An antibody Fv against ciliogenesis-associated TTC17-interacting protein

A glutamate on one of the target's helices sits among the loops of the antibody's heavy chain, hydrogen bonded to both side chains and backbone. Nearby, the light chain lies against strands bearing a tryptophan and an arginine. The target is ciliogenesis-associated TTC17-interacting protein from Galloanserae, possibly just one domain of it. All structures and binding effects here are a prediction model's estimates, and none has been measured.

Target sequence: MEAAAKFLKRIGPEELERCLFAETLALAGGCAGGQLWVGASPAPYSRDGRRVHSCLLVRAESRGELGGVPFRSTLTGYVSMRLETLEQEQHESLELGAHPIERRTRMVQHPRGMTVTVSTREGKAEPQSREFSHGWASLGGLLGEAAGLLLLRVLARRRAVPPGLVFPAIDSEGHLGTTTY

Starting Fv: VH: DVQLQESGPSLVKPSQTLSLTCSVTGDSKEDVYVSWIRKFPGNRLEYMGYVLISGLTYYNPSLKSRISITRDTSKNQYYLDLNSVTTEDTATYYCANYYSPYWGQGTLVTVSA VL: DIVLTQSPATLSVTPGNSVSLSCRASQSIFYFLHWYQQKSHESPRLLIKAASTLESGIPSRFSGSGSGTDFTLSINSVETEDFGMYFCQQNFNLLKTFGGGTKLEIK

Structure prediction before any mutation:
Amino acid sequence: MEAAAKFLKRIGPEELERCLFAETLALAGGCAGGQLWVGASPAPYSRDGRRVHSCLLVRAESRGELGGVPFRSTLTGYVSMRLETLEQEQHESLELGAHPIERRTRMVQHPRGMTVTVSTREGKAEPQSREFSHGWASLGGLLGEAAGLLLLRVLARRRAVPPGLVFPAIDSEGHLGTTTY
Amino acid sequence: DVQLQESGPSLVKPSQTLSLTCSVTGDSKEDVYVSWIRKFPGNRLEYMGYVLISGLTYYNPSLKSRISITRDTSKNQYYLDLNSVTTEDTATYYCANYYSPYWGQGTLVTVSA
Amino acid sequence: DIVLTQSPATLSVTPGNSVSLSCRASQSIFYFLHWYQQKSHESPRLLIKAASTLESGIPSRFSGSGSGTDFTLSINSVETEDFGMYFCQQNFNLLKTFGGGTKLEIK
């Protein structure tokens, strides 16, 4: 939405850099013995010989059990100083006996928009991949999970009531949807 | 690629301020995150601190009262000032990119009367 | 502060033999550990990032393993060019720290 995109443009590099952090959290609820590490740090970004020297790397890793089944999730996101997602990868795995289930969702920015690749693997079968392309017209104000974590920290530091704005989002299946903050 | 080069005096007297410059060159037009690290005689490395794109700084607590890291974005230069030095500050000083394989060549600074 | 303890302090090896260097963290740092090599009169050189990822241009005889608090750098078939200092560095929190180093020297 236009209002969401305008809101994001008002968040500057100083405010983002004050939100750098590293934390380890115990996972509550139904995730017994689980841990979440999450952090944001300065980093360069490089892809196909091109470099961006001023961005934020958001990383998250969680491990635990869901109903006695071990799971692991990782998130790596390169976010520009304007909260734009340059690249993001999420890898999720569930060790269901001898039949592991894995999913990788990768988002990569390019000049005309965003390419999303979703790869799934069950057991020892060959991975299956799907690719989606989304143009910039549908992505105004897009927040990936990594950029969303940074936005939440900006809002927390401001001690502000969340704006209630609707943002474009890409779900775990690679489809364009929305989220509210 | 980004290249970093330290410069400054090789000899500083006790109680003076050690001042070094890191010049950053390469194919990037954007500011980079620059860190200062030093290696003491005896091969111990100490991370001194770094400066962010916005000018915010993070310093090693052991140095916080004496250290200042600043930058001049128009010259793509980054500065280390360490006040009130003693002979224990004798070390090889490096600048490096924050999350980076890129290090400067290092400059030895001797603090002696 | 996260303290990184490297052992041994000095390791003597005959070229062609394999070695392992240890780095132990005072708290879990997951896999956020880097390994550096520093030869005499040179700047540190990144070998391994994120505990196990080999940096581009580094020979495959180097490998890294571990997570949590215990990490290992392995060198298969040490070559004469490998002698020097080896440091681990944590990238877990915003203040970086280094281990005390391991000197690899010719036996």
């Amino acid at each position: 939405m236009e209002a969401a995109a305008k809101f994001l443009k008002r968040i500057g590099p100083e405010e983002l850099e004050r939100c750098l952090f590293a934390e380890t959290l115990a996972l509550a609820g139904g995730c017994a013995g689980g841990q979440l590490w999450v952090g944001a740090s300065p980093a360069p970004y490089s892809r196909d010989g091109r470099r961006v020297h001023s961005c934020l790397l958001v990383r998250a890793e969680s491990r635990g059990e869901l109903g006695g089944v071990p799971f692991r999730s990782t998130l790596t996101g390169y976010v520009s100083m304007r909260l734009e997602t340059l690249e993001q990868e999420q890898h999720e795995s569930l060790e269901l006996g001898a039949h592991p289930i894995e999913r990788r969702t990768r988002m990569v920015q390019h000049p005309r928009g965003m390419t999303v690749t979703v790869s799934t693997r069950e057991g020892k079968a060959e991975p299956q991949s799907r690719e989606f392309s989304h143009g910039w017209a549908s992505l105004g104000g897009l927040l990936g999970e990594a950029a969303g974590l940074l936005l939440l920290r900006v809002l927390a530091r401001r001690r502000a009531v969340p704006p209630g704005l609707v943002f474009p989002a890409i779900d775990s299946e690679g489809h364009l949807g929305t989220t509210t903050y | 690629d980004v290249q970093l080069q330290e410069s400054g005096p090789s000899l500083v007297k006790p109680s003076q301020t050690l001042s070094l410059t890191c010049s950053v060159t390469g194919d990037s037009k954007e500011d980079v995150y620059v860190s200062w690290i030093r290696k003491f005689p005896g091969n111990r490395l100490e991370y001194m601190g770094y400066v962010l794109i916005s000018g915010l700084t993070y310093y090693n607590p052991s140095l916080k009262s004496r250290i200042s890291i600043t930058r001049d974005t128009s010259k793509n230069q980054y500065y280390l000032d360490l006040n009130s030095v003693t002979t224990e500050d004798t070390a090889t000083y490096y600048c490096a990119n924050y999350y980076s394989p890129y290090w400067g060549q290092g400059t030895l600074v001797t603090v002696s009367a | 502060d996260i303290v990184l303890t490297q052992s041994p302090a000095t390791l003597s090896v005959t070229p062609g033999n394999s070695v392992s260097l240890s780095c132990r963290a005072s708290q879990s740092i997951f896999y956020f550990l880097h390994w550096y090599q520093q030869k005499s009169h040179e700047s540190p050189r990144l070998l391994i990032k994120a505990a196990s990822t080999l940096e581009s241009g580094i020979p495959s005889r180097f490998s890294g393993s571990g997570s949590g608090t215990d990490f290992t750098l392995s060198i298969n078939s040490v070559e004469t060019e490998d002698f020097g200092m080896y440091f681990c560095q944590q990238n877990f929190n915003l203040l970086k720290t280094f281990g005390g180093g391991t000197k690899l020297e010719i036996k």

Antibody residues are labelled heavy or light and numbered sequentially along each chain. Each round mutates the parent, the best design so far.

Round 1 makes light L94K, replacing a leucine that rests against target L20, F21 and S41. Predicted affinity is lower. The lysine keeps only target F21, and the antibody shifts, with heavy L52 losing target L20. A charged side chain probably suits this largely nonpolar patch less well than leucine.

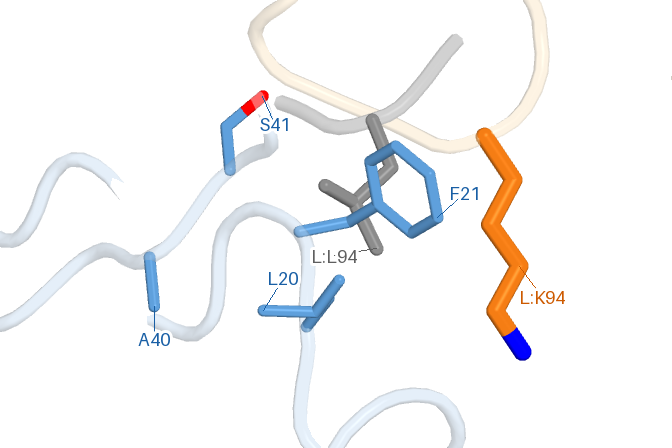
Light L94K beside target L20, F21, A40 and S41, with the old side chain gray, the new one orange and target residues blue. The close-ups each come from a single predicted structure, whose polar contacts are dashed; the text follows the consensus of the predictions, so the two can differ.

Round 2 combines heavy S54Q and Y58N. The serine touches target E14 and hydrogen bonds to target E17 through both backbone and side chain, while the tyrosine only grazes target E17 and L20. The pair lowers predicted affinity, and no reliable binding arrangement emerges. Glutamine may be too long to reproduce the serine's bonds, although either mutation could be responsible.

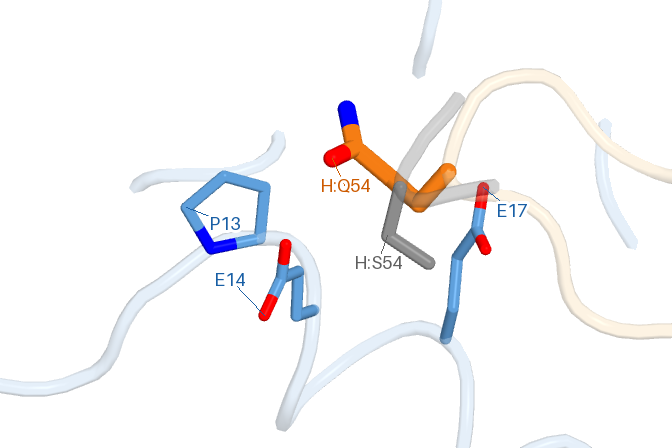
Heavy S54Q beside target P13, E14 and E17.

Round 3 makes heavy D31S, L52H and L56E. Heavy D31 brushes target H53 and S54, heavy L52 lies against target E17, L20 and P42, and heavy L56 covers target E14, E17 and R18. Predicted affinity is much lower, and the antibody cannot be placed with confidence. A new glutamate may repel the two target glutamates, and histidine may spoil nonpolar packing, but their effects cannot be separated.

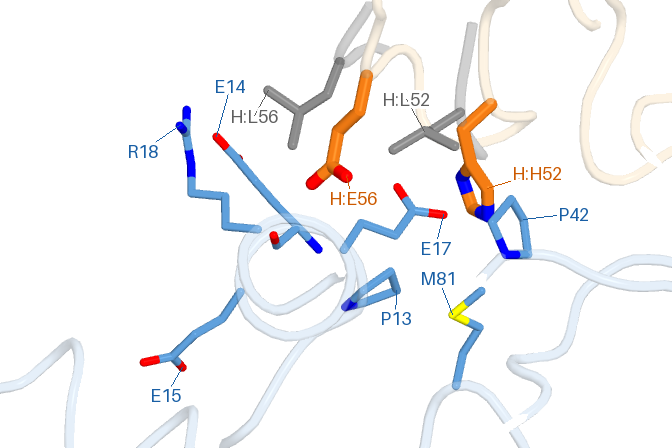
Heavy L56E and L52H, overlaid on the parent's pose, near target E14, E17, R18 and P42.

Round 4 tests heavy Y33E alone. The tyrosine hydrogen bonds to target E17 and presses against target P42. This variant has far lower predicted affinity and no dependable pose. The likely cost is twofold: the proline loses an aromatic partner, and target E17 faces a like charge in place of a hydrogen bond donor.

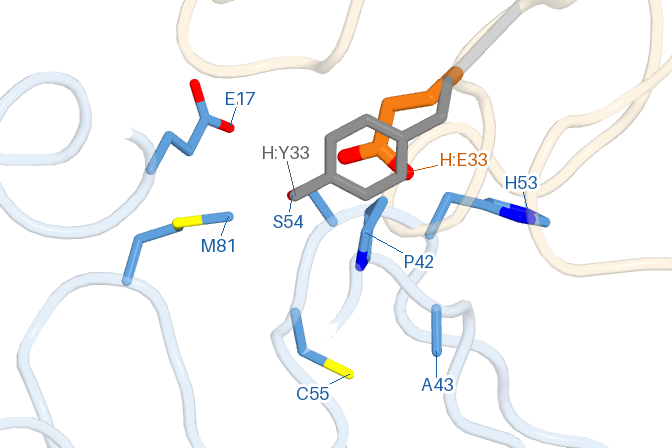
Heavy Y33E, overlaid on the parent's pose, near target E17, P42 and S54.

Round 5 makes heavy L56W, changing the leucine over target E14, E17 and R18. Predicted affinity falls sharply, and the complex is too uncertain for contacts to be read. The space against the helix probably cannot accommodate so large a ring system.

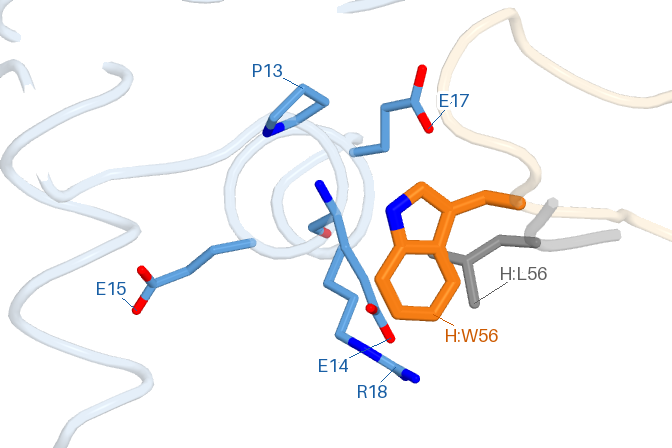
Heavy L56W, overlaid on the parent's pose, beside target E14, E17 and R18.

Round 6 pairs heavy I53K with heavy Y98G. The isoleucine touches target S54 and bonds to target E17 through its backbone, and the tyrosine meets target P42. The result is much lower predicted affinity, with no settled pose. Glycine may sacrifice packing and loosen its loop, or lysine may fit poorly against the target.

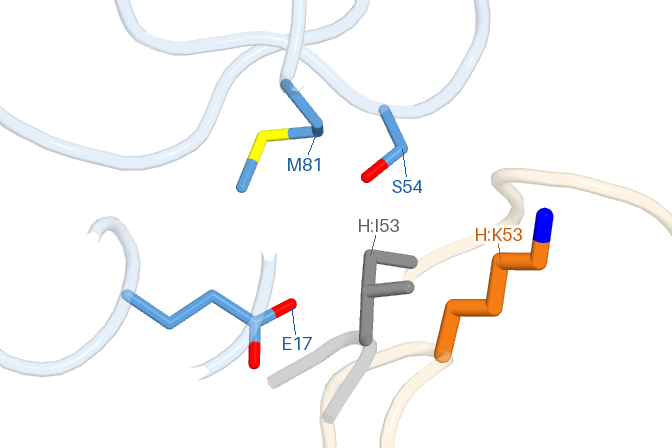
Heavy I53K near target E17, S54 and M81.

Round 7 makes light F32Y, adding a hydroxyl to a ring that lies against target W37 and R59. Predicted affinity is essentially unchanged, so the parent stays. The tyrosine keeps both contacts and adds a hydrogen bond to target E61, which perhaps only repays the cost of taking those polar groups out of water.

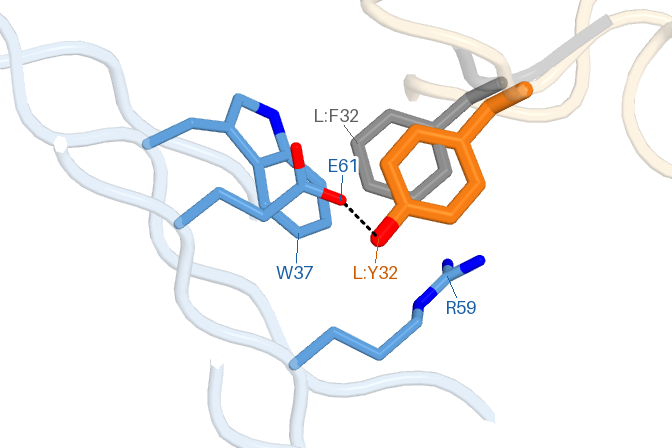
Light F32Y with target W37, R59 and E61.

Round 8 combines heavy S28P, heavy I53L and light F32H. The serine skims target H53, the isoleucine contacts target E17 and S54, and the phenylalanine meets target W37 and R59. Predicted affinity holds about level, and none is kept. Proline makes no steady contact, leucine preserves the isoleucine's contacts, and histidine loses target W37 but hydrogen bonds to target R59. Heavy D27 also gains a salt bridge to target R51. Gains and losses plausibly cancel.

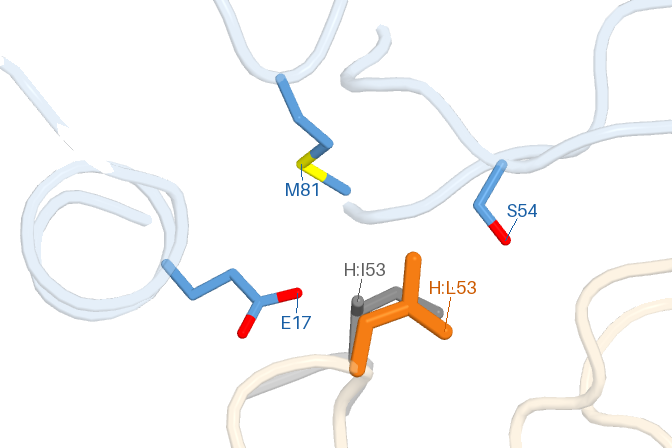
Heavy I53L near target E17, S54 and M81.

Round 9 makes heavy D27F, heavy L56N and light F92V. In the parent, the aspartate has no steady partner, the leucine covers target E14, E17 and R18, and the phenylalanine touches target W37. There is little change in predicted affinity, and the starting design remains the parent. The asparagine only grazes target E14, and the other two new residues make no lasting contact. The antibody shifts and heavy D31 hydrogen bonds to target H53, but the contacts do not fully explain why the lost packing is tolerated.

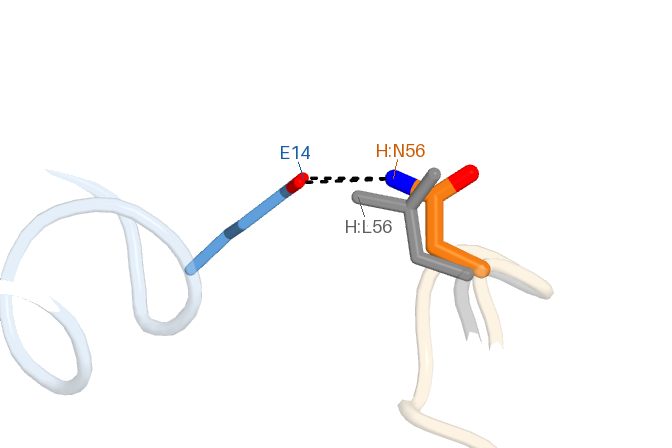
Heavy L56N beside target E14, with the parent overlaid on the new pose.

Round 10 tests heavy L56V, again replacing the leucine over target E14, E17 and R18. Predicted affinity is higher, and this variant becomes the parent. Valine reaches the same three residues. Elsewhere, heavy K29 gains a backbone hydrogen bond to target V52 and heavy D31 bonds to target S54, while heavy L52 loses target L20. A compact nonpolar side chain may let the neighbouring loops settle better, which would fit the poor result with tryptophan.

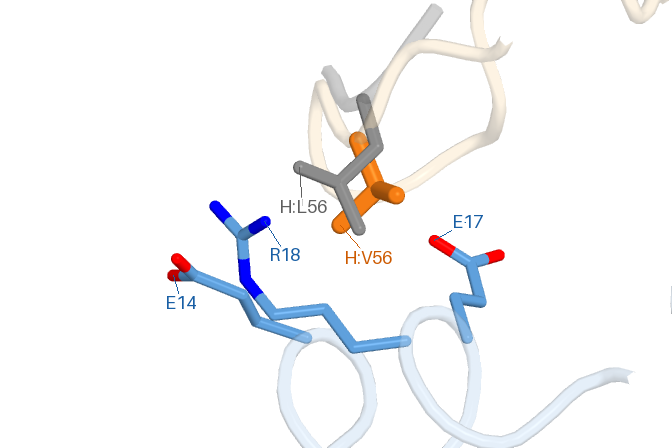
Heavy L56V with target E14, E17 and R18.

Round 11 makes light N91D, at an asparagine with no stable target contact. Predicted affinity stays about the same, and the mutation is set aside. The aspartate finds no partner either, which probably explains the lack of effect.

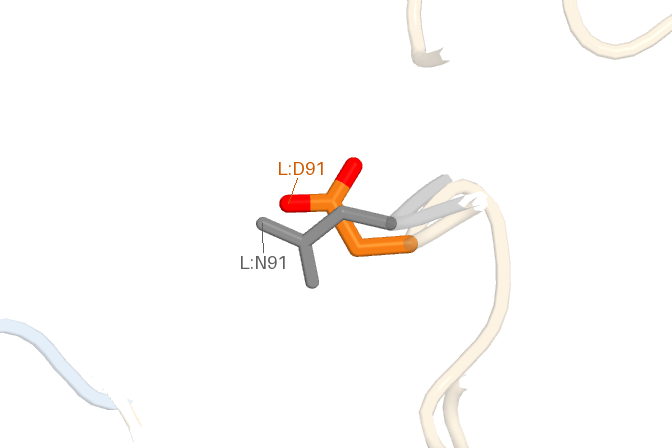
Light N91D, with no target residue close enough to draw.

Round 12 combines light N91D with light F92K, changing that unengaged asparagine and the phenylalanine against target W37. Together they raise predicted affinity, and both enter the parent. The lysine still lies against target W37, while the aspartate now forms a salt bridge and a backbone hydrogen bond with target R59. Heavy Y33 gains a bond to the backbone of target C55, though some heavy chain contacts with target R51 and V52 disappear. Since light N91D alone is neutral, the lysine seems to help it engage, perhaps by adjusting the loop. Whether the lysine would help alone is untested.

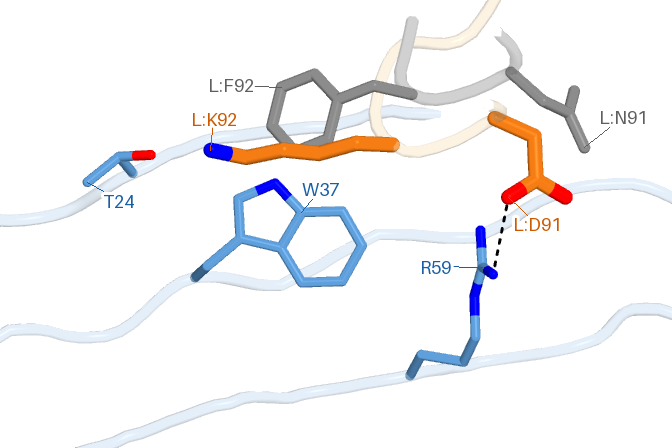
Light F92K and N91D with target T24, W37 and R59.

Round 13 makes heavy E30K, Y98V and P101E. Of the old residues, only the tyrosine has a steady contact, with target P42. The trio gives higher predicted affinity and is carried forward. Valine retains target P42, lysine brushes target H53, and glutamate forms a salt bridge with target R51, while heavy Y33 loses its bond to target C55. The new charge pair is a plausible cause, but no variant isolates it.

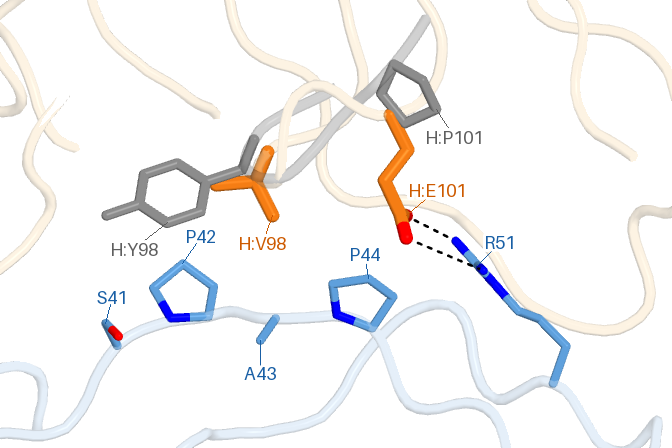
Heavy Y98V and P101E with target S41, P42, A43, P44 and R51.

Round 14 pairs heavy I53L with light N93L. The isoleucine contacts target E17 and S54, and the asparagine just reaches target A22. Predicted affinity is about level, so the parent is retained. Heavy L53 keeps the backbone bond to target E17 but loses target S54, and light L93 remains at the fringe. Heavy Y33 also loses its bond to target E17, and the contacts do not explain why these losses cost so little.

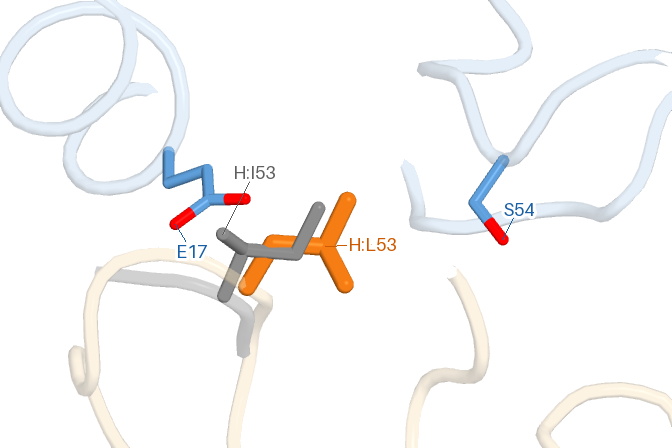
Heavy I53L beside target E17 and S54.

The best design is therefore that of round 13, carrying heavy E30K, L56V, Y98V and P101E with light N91D and F92K. Its predicted affinity is far higher than the starting design's, and its interface is modelled with confidence.

Final Fv: VH: DVQLQESGPSLVKPSQTLSLTCSVTGDSKKDVYVSWIRKFPGNRLEYMGYVLISGVTYYNPSLKSRISITRDTSKNQYYLDLNSVTTEDTATYYCANVYSEYWGQGTLVTVSA VL: DIVLTQSPATLSVTPGNSVSLSCRASQSIFYFLHWYQQKSHESPRLLIKAASTLESGIPSRFSGSGSGTDFTLSINSVETEDFGMYFCQQDKNLLKTFGGGTKLEIK

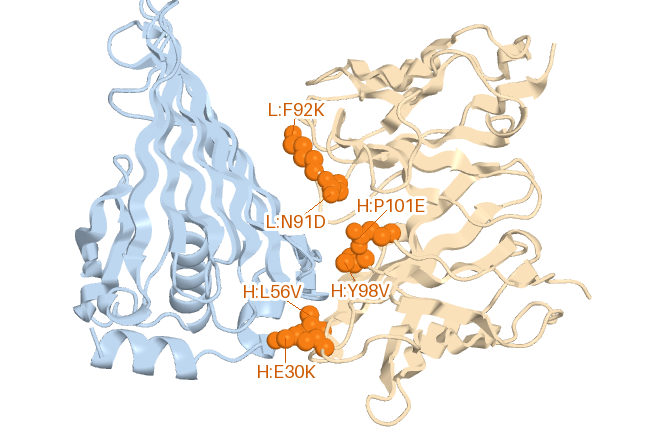
The final complex, with the target pale blue, the antibody pale orange and side chains that differ from the start as orange spheres.

Against this target, the predictions favor a binder that surrounds target E17 with hydrogen bond donors, here heavy Y33, heavy S54 and the backbone of heavy position 53. They favor nonpolar packing over target L20, F21 and P42, supplied by heavy Y33, Y50, L52 and V98 and light L94, with a compact valine at heavy position 56 against the helix. Target W37 is met by light F30, F32 and K92. The favored combinations also place acidic side chains opposite two arginines: light D91, accompanied by light K92, at target R59, and heavy E101 at target R51.

The predictions argue against glutamate at heavy position 33, tryptophan at heavy position 56 and lysine at light position 94. Less certainly, because the mutations come in groups, they discourage lengthening heavy S54 or placing histidine at heavy position 52, charge at heavy positions 53 and 56, or glycine at heavy position 98.